# Shaping a nanobody against a Deinococcus peptidoglycan-binding domain

An arginine stands on a helix of this target, a peptidoglycan-binding domain-containing protein from Deinococcus, and offers a partner both a long aliphatic stem and a hydrogen-bonding tip. The binder is a nanobody of 122 residues. Every structure here, and every verdict on whether a change helps, harms or preserves binding, is computed rather than measured.

Target sequence: MPFGRTLKLQDNRLNGPDVLAVQNRLIALMLPARPGQGDGWYGPVTTQTVRVFQRANGLPVTGMVDRVTWERLFSAAAQPFDAPTVP

Starting nanobody: QVQLVESGGGSVQAGGSLRLSCAASGSISSLRIIGWYRQAPGKQRELVAAISSGGSTKYADFVKGRFTISRDNAKNTVYLQMNSLKPEDTAVYYCKALKFDSRNPDAAYDYWGQGTQVTVSS

Numbering runs sequentially along each chain and follows no antibody scheme. In the starting model, the nanobody's CDR3 gathers around that arginine, R55, largely through backbone hydrogen bonds. CDR1 and CDR2 meet the target's loops around L31 and P80, while framework residues Y37, E46 and L47 lie along its stretch from A76 to P80. Each candidate is made from the best design so far and compared with it.

## R32D+S56R+P105D

In the binder, R32 of CDR1 forms a salt bridge with target D82, S56 of CDR2 touches target L31 and P32, and the backbone of P105 in CDR3 hydrogen-bonds to target R55. With R32D+S56R+P105D, the binder is predicted to bind far less tightly, and no reliable placement emerges. An aspartate facing D82 would turn attraction into repulsion, but any of the changes could be responsible.

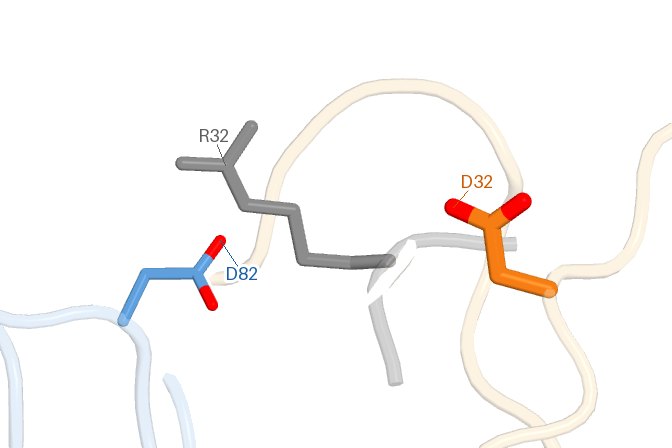
R32D near target D82, overlaid on the earlier design's pose, with the old side chain gray, the new one orange and target residues blue. Dashes in these pictures mark polar contacts in a single prediction; a bond that most other predictions lack is treated as absent in the text.

## K58W

The binder's CDR2 residue K58 hydrogen-bonds to the backbone of target A28 and M30 and lies against L29, M30, L31 and P80. With K58W, predicted binding comes out stronger, and this candidate becomes the best design so far. Tryptophan keeps the bond to A28 and the contacts with L29, L31 and P80, but leaves M30; elsewhere, binder L98 loses touch with target Q79. A broad ring probably suits this nonpolar patch better than a flexible, charged chain.

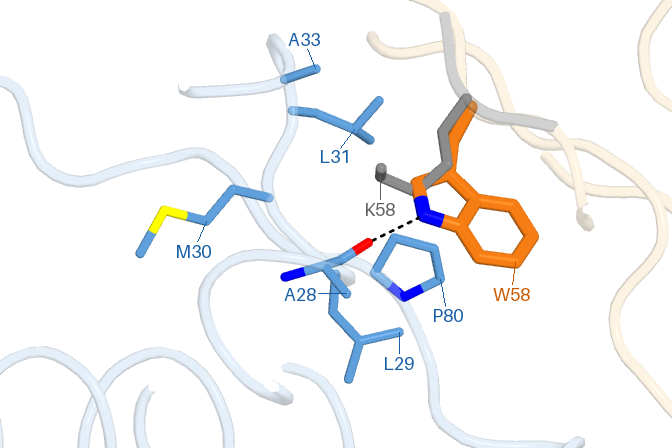
K58W with target A28, L29, M30, L31 and P80.

## A107R

A107, in CDR3, reaches target R55 through a backbone hydrogen bond. With A107R, the modelled hold on the target is essentially unchanged, and the change is not kept. The bond persists, and binder L98 regains target Q79. Because the main chain makes the contact, the side chain seems to matter little.

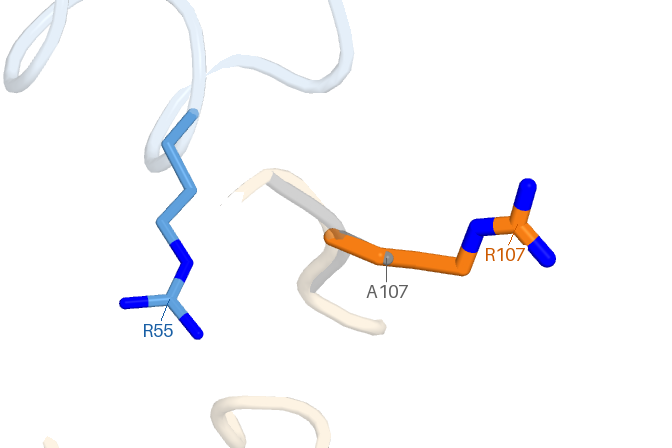
A107R beside target R55.

## S52D+K96P+F100S

The binder's S52, in CDR2, only grazes target L31 and D82; in CDR3, K96 hydrogen-bonds to target Q79 and F100 rests on R55. Predicted affinity following S52D+K96P+F100S turns out much lower, and the complex cannot be modelled with confidence. The candidate puts an acid near D82, removes a hydrogen-bond donor and strips a ring from R55, and these possible costs cannot be separated.

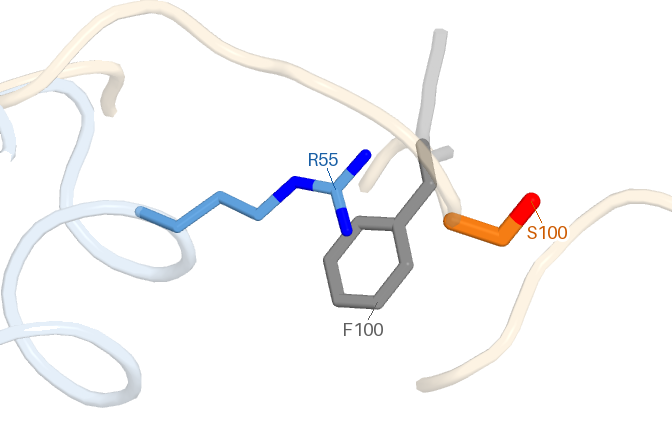
F100S near target R55, overlaid on the earlier design's pose.

## D101T

In the best design so far, CDR3 residue D101 only brushes target R55. With D101T, the binder appears in the model to bind about as tightly, so aspartate stays. Threonine makes a backbone hydrogen bond to R55, and binder L98 again meets target Q79. Neither brings a clear gain, and the acid here seems dispensable.

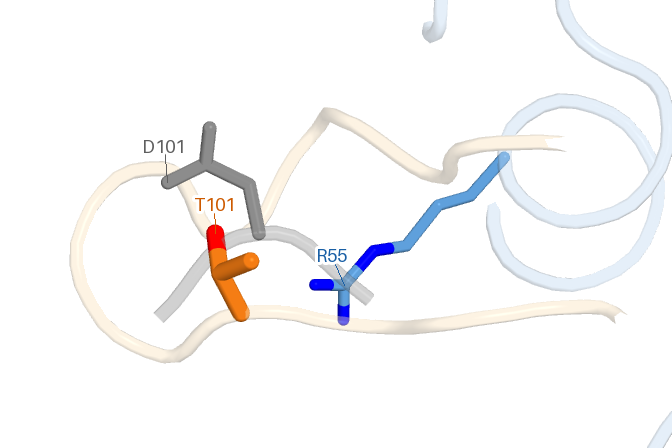
D101T beside target R55.

## P105F

The binder's P105 contributes a backbone hydrogen bond to target R55. With P105F, computed binding comes out far weaker than for the best design so far, with no dependable docking arrangement. Proline restricts the main chain and may hold CDR3 in the shape that receives R55; phenylalanine releases that restraint and adds bulk.

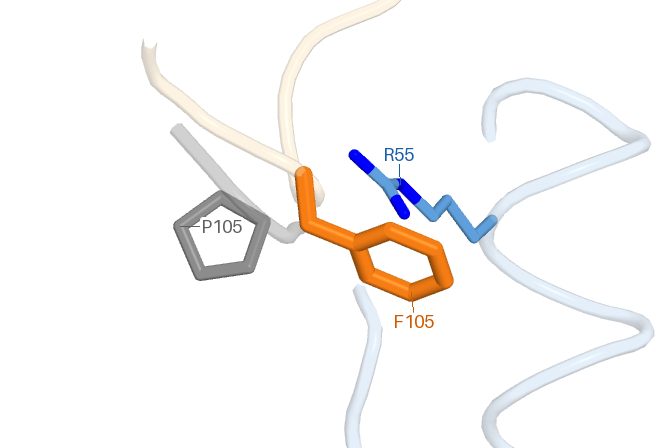
P105F near target R55, overlaid on the earlier design's pose.

## A108V

The small side chain of A108, in CDR3, sits against target R55. With A108V, the binder's predicted hold loosens sharply, and its position on the target becomes uncertain. Valine is only modestly larger, which suggests that there is no room for a branched side chain beside the arginine.

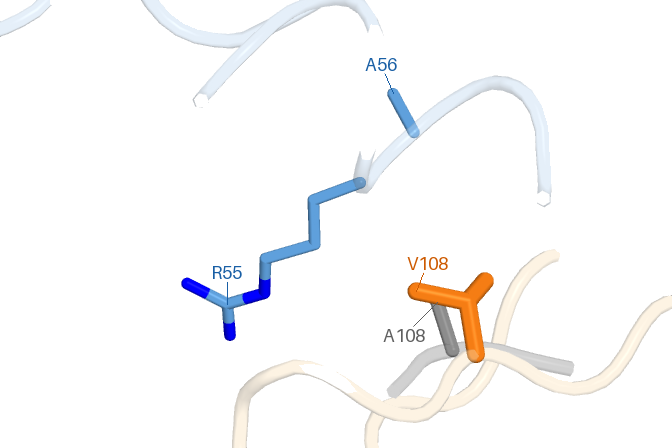
A108V with target R55 and A56.

## W58M+K96E+L98F

Binder W58 bonds to the backbone of target A28 and covers L29, L31 and P80, while in CDR3, K96 bonds to target Q79 and L98 touches A56. Computed affinity following W58M+K96E+L98F turns out much lower, and no trustworthy complex results. The lost indole, the reversed charge near Q79 and crowding at A56 are all plausible causes.

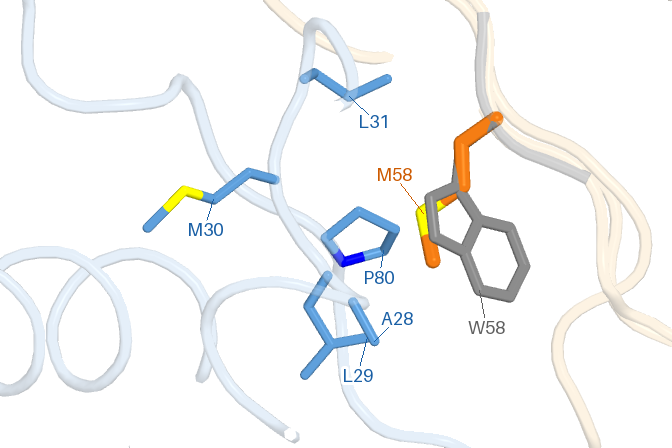
W58M with target A28, L29, M30, L31 and P80, overlaid on the earlier design's pose.

## D106G

In the best design so far, CDR3 residue D106 forms a salt bridge with target R51 and contacts V61. With D106G, the binder is expected to bind far less tightly, and the model settles on no convincing placement. Glycine has no side chain to offer either partner, and it may also make the loop too flexible.

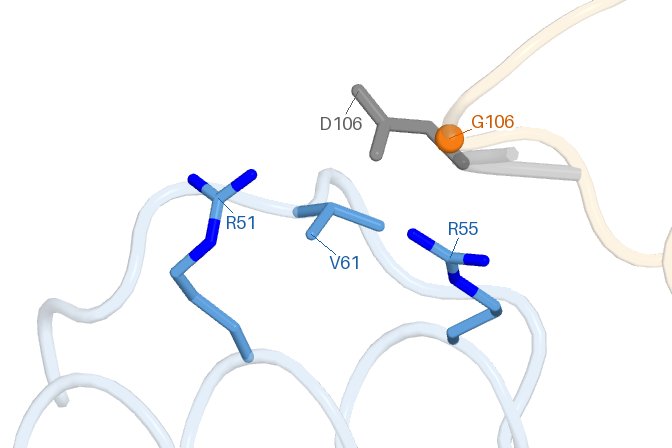
D106G with target R51, R55 and V61.

## D106Y

Here the same binder aspartate, paired with target R51 and touching V61, gives way to an aromatic ring. With D106Y, modelled binding comes out far weaker. Tyrosine still contacts V61, but the salt bridge is gone. Nonpolar contact alone apparently cannot replace an acid in this positively charged neighbourhood.

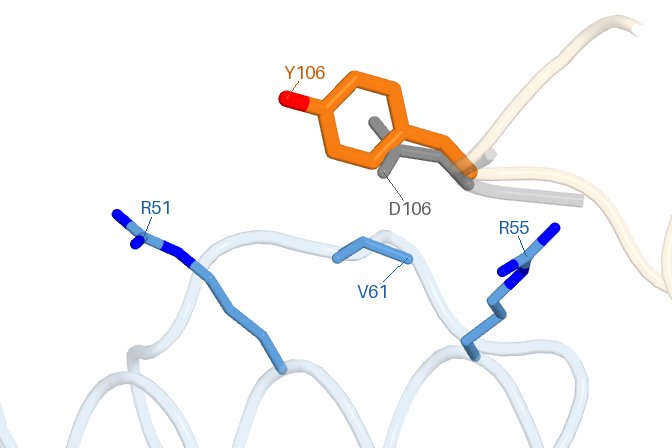
D106Y with target R51, R55 and V61.

## F100E

The ring of F100, in CDR3, lies against target R55. With F100E, the computed hold loosens greatly, leaving no well-defined binding mode. Glutamate might seem a natural partner for arginine, but this position probably needs a flat surface, which can cover the stem or stack with the charged tip.

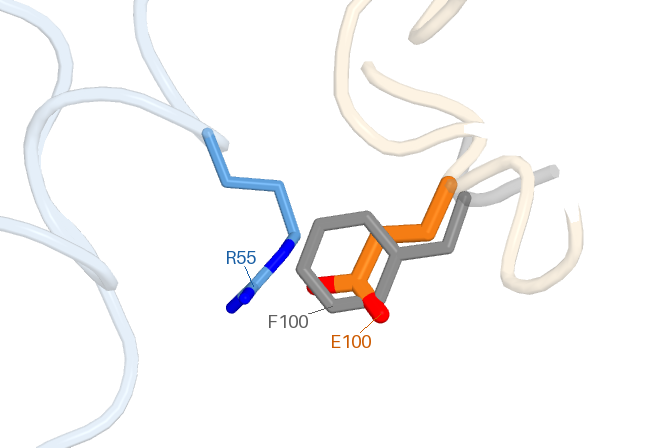
F100E beside target R55.

## I33V

The binder's I33, in CDR1, contacts both L31 and F81 of the target. Predicted affinity following I33V turns out lower. Valine retains L31 but no longer reaches F81, so isoleucine's extra carbon seems to bridge these hydrophobic residues.

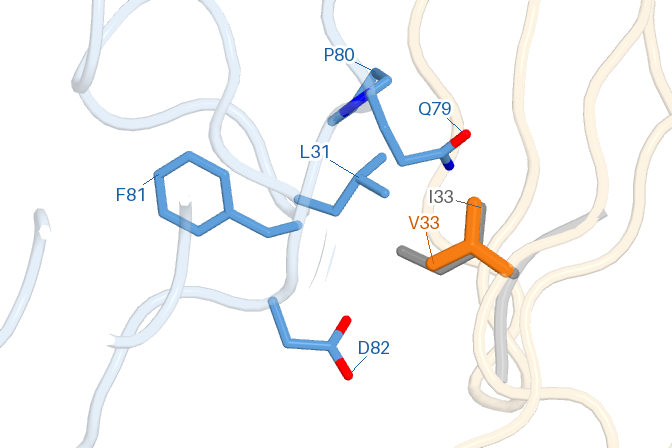
I33V with target L31, Q79, P80, F81 and D82.

## F100Y

This change adds a hydroxyl to binder F100, the ring resting on target R55. With F100Y, the binder is predicted to bind more tightly, and the candidate becomes the best design so far. Tyrosine preserves the R55 contact, and binder L98 recovers target Q79. These contacts do not fully explain the gain, though the hydroxyl adds hydrogen-bonding capacity without sacrificing the ring.

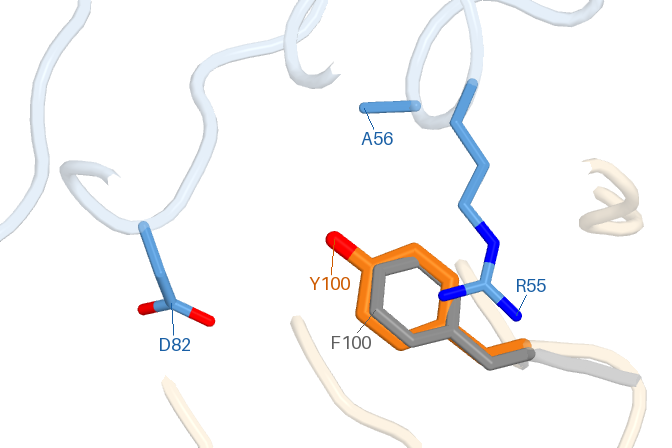
F100Y with target R55, A56 and D82.

## L98K

CDR3 residue L98 now nestles against target A56 and Q79. With L98K, predicted binding comes out far weaker than for the best design so far, and the docking becomes unreliable. Lysine probably brings a charge that is costly to bury where leucine fits, and it may also be repelled by nearby target R55.

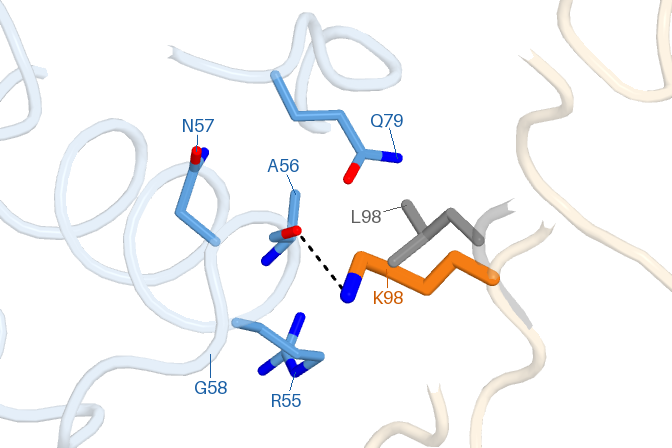
L98K with target R55, A56, N57, G58 and Q79.

## W58L+N104D+D106E

Binder W58 bonds to the backbone of target A28 and lies against L31 and P80. In CDR3, the backbone of N104 bonds to target R55, and D106 pairs with R51 and touches V61. With W58L+N104D+D106E, the modelled hold tightens, and all three changes are carried forward.

L58 keeps L31 and P80 without the A28 bond, and binder A50 now also meets P80. D104 preserves the bond to R55, while E106 keeps V61 but shows no salt bridge. Better nonpolar fit around P80 or extra negative charge near the target's arginines may outweigh the lost bonds, but no single change can be credited.

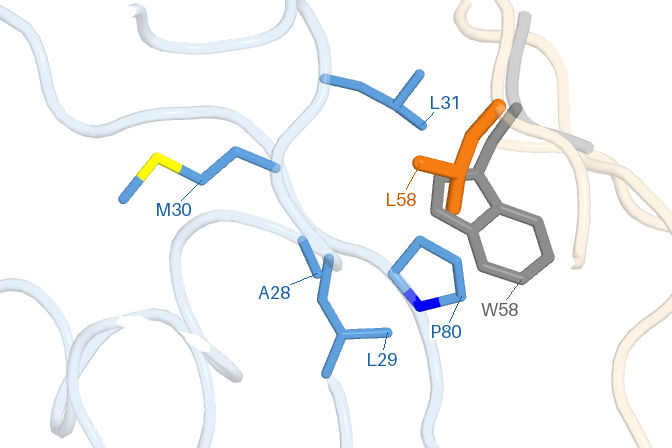
W58L with target A28, L29, M30, L31 and P80.

## E106F

The binder's E106 lies against target V61. Computed affinity following E106F turns out lower, although phenylalanine keeps that contact. The contacts do not account for the drop. As with tyrosine here, removing an acid near target R51 and R55 may cost general electrostatic attraction, even without a direct salt bridge.

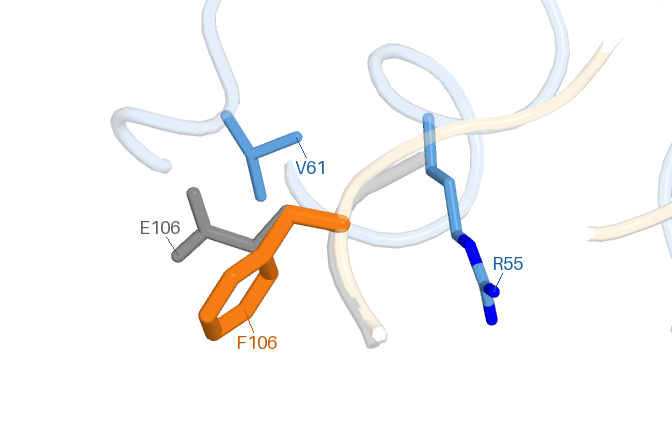
E106F with target R55 and V61.

## L98P+Y100E+D104E

In CDR3 of the best design so far, L98 contacts target A56 and Q79, Y100 rests on R55 and now also hydrogen-bonds to D82, and the backbone of D104 bonds to R55. With L98P+Y100E+D104E, the binder is predicted to bind far less tightly.

P98 only skims its former partners, and neither new glutamate keeps a lasting contact. Binder D101 and P105 lose their bonds to R55 and E106 leaves V61, although I33 gains target P80. Much of the loop seems to disengage. This agrees with the earlier F100E result, but the other changes may contribute.

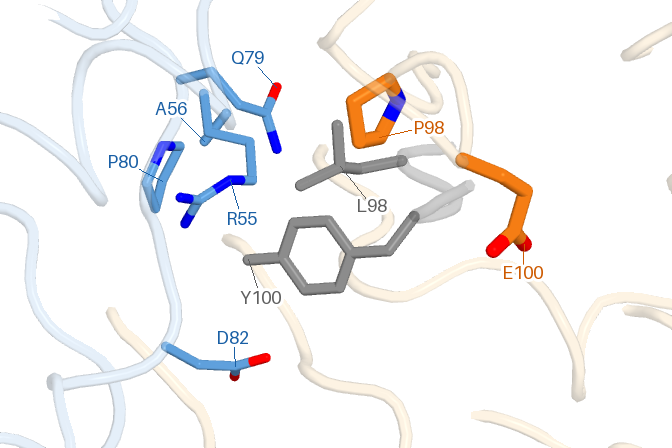
L98P+Y100E with target R55, A56, Q79, P80 and D82.

## The resulting design and the target's preferences

The best design overall carries K58L+F100Y+N104D+D106E relative to the start. It is predicted to bind far better than the starting nanobody, with a confidently modelled interface.

Final nanobody: QVQLVESGGGSVQAGGSLRLSCAASGSISSLRIIGWYRQAPGKQRELVAAISSGGSTLYADFVKGRFTISRDNAKNTVYLQMNSLKPEDTAVYYCKALKYDSRDPEAAYDYWGQGTQVTVSS

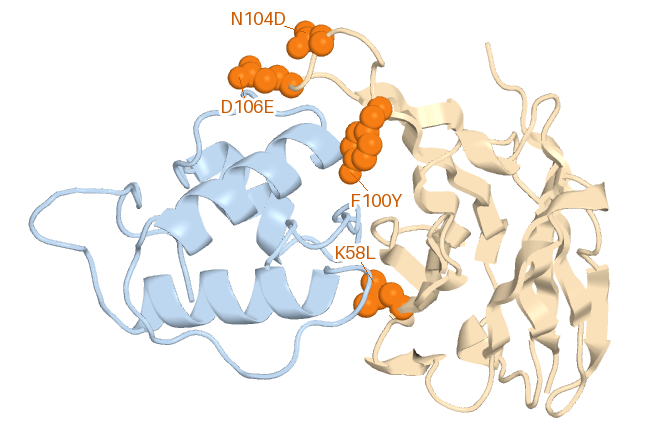
The whole final complex, with the target pale blue, the binder pale orange and side chains that differ from the start as orange spheres.

The predictions favor a CDR3 that fits closely around target R55, with backbone hydrogen bonds from binder positions 101, 104, 105 and 107. They favor an aromatic ring at 100, tyrosine over phenylalanine, along with proline at 105 and a small alanine at 108. Positions 101 and 107 tolerate the substitutions tried. Binder position 106 does best with an acid near target R51 and V61, and position 98 with leucine against target A56 and Q79.

On the target's nonpolar patch of L31, P80 and F81, the predictions favor isoleucine at binder position 33 and a hydrophobic residue at 58, where tryptophan improves on lysine and leucine serves in the best combination. The binder's R32 pairs with target D82 and its K96 bonds to Q79; both are prudent to keep, though neither is changed alone. The framework contacts of Y37, E46 and L47 persist but remain untested.

The changes to avoid, by these predictions, are an acid in place of the ring at 100, lysine at 98, phenylalanine at 105, added bulk at 108, glycine or an aromatic at 106, and a shorter side chain at 33.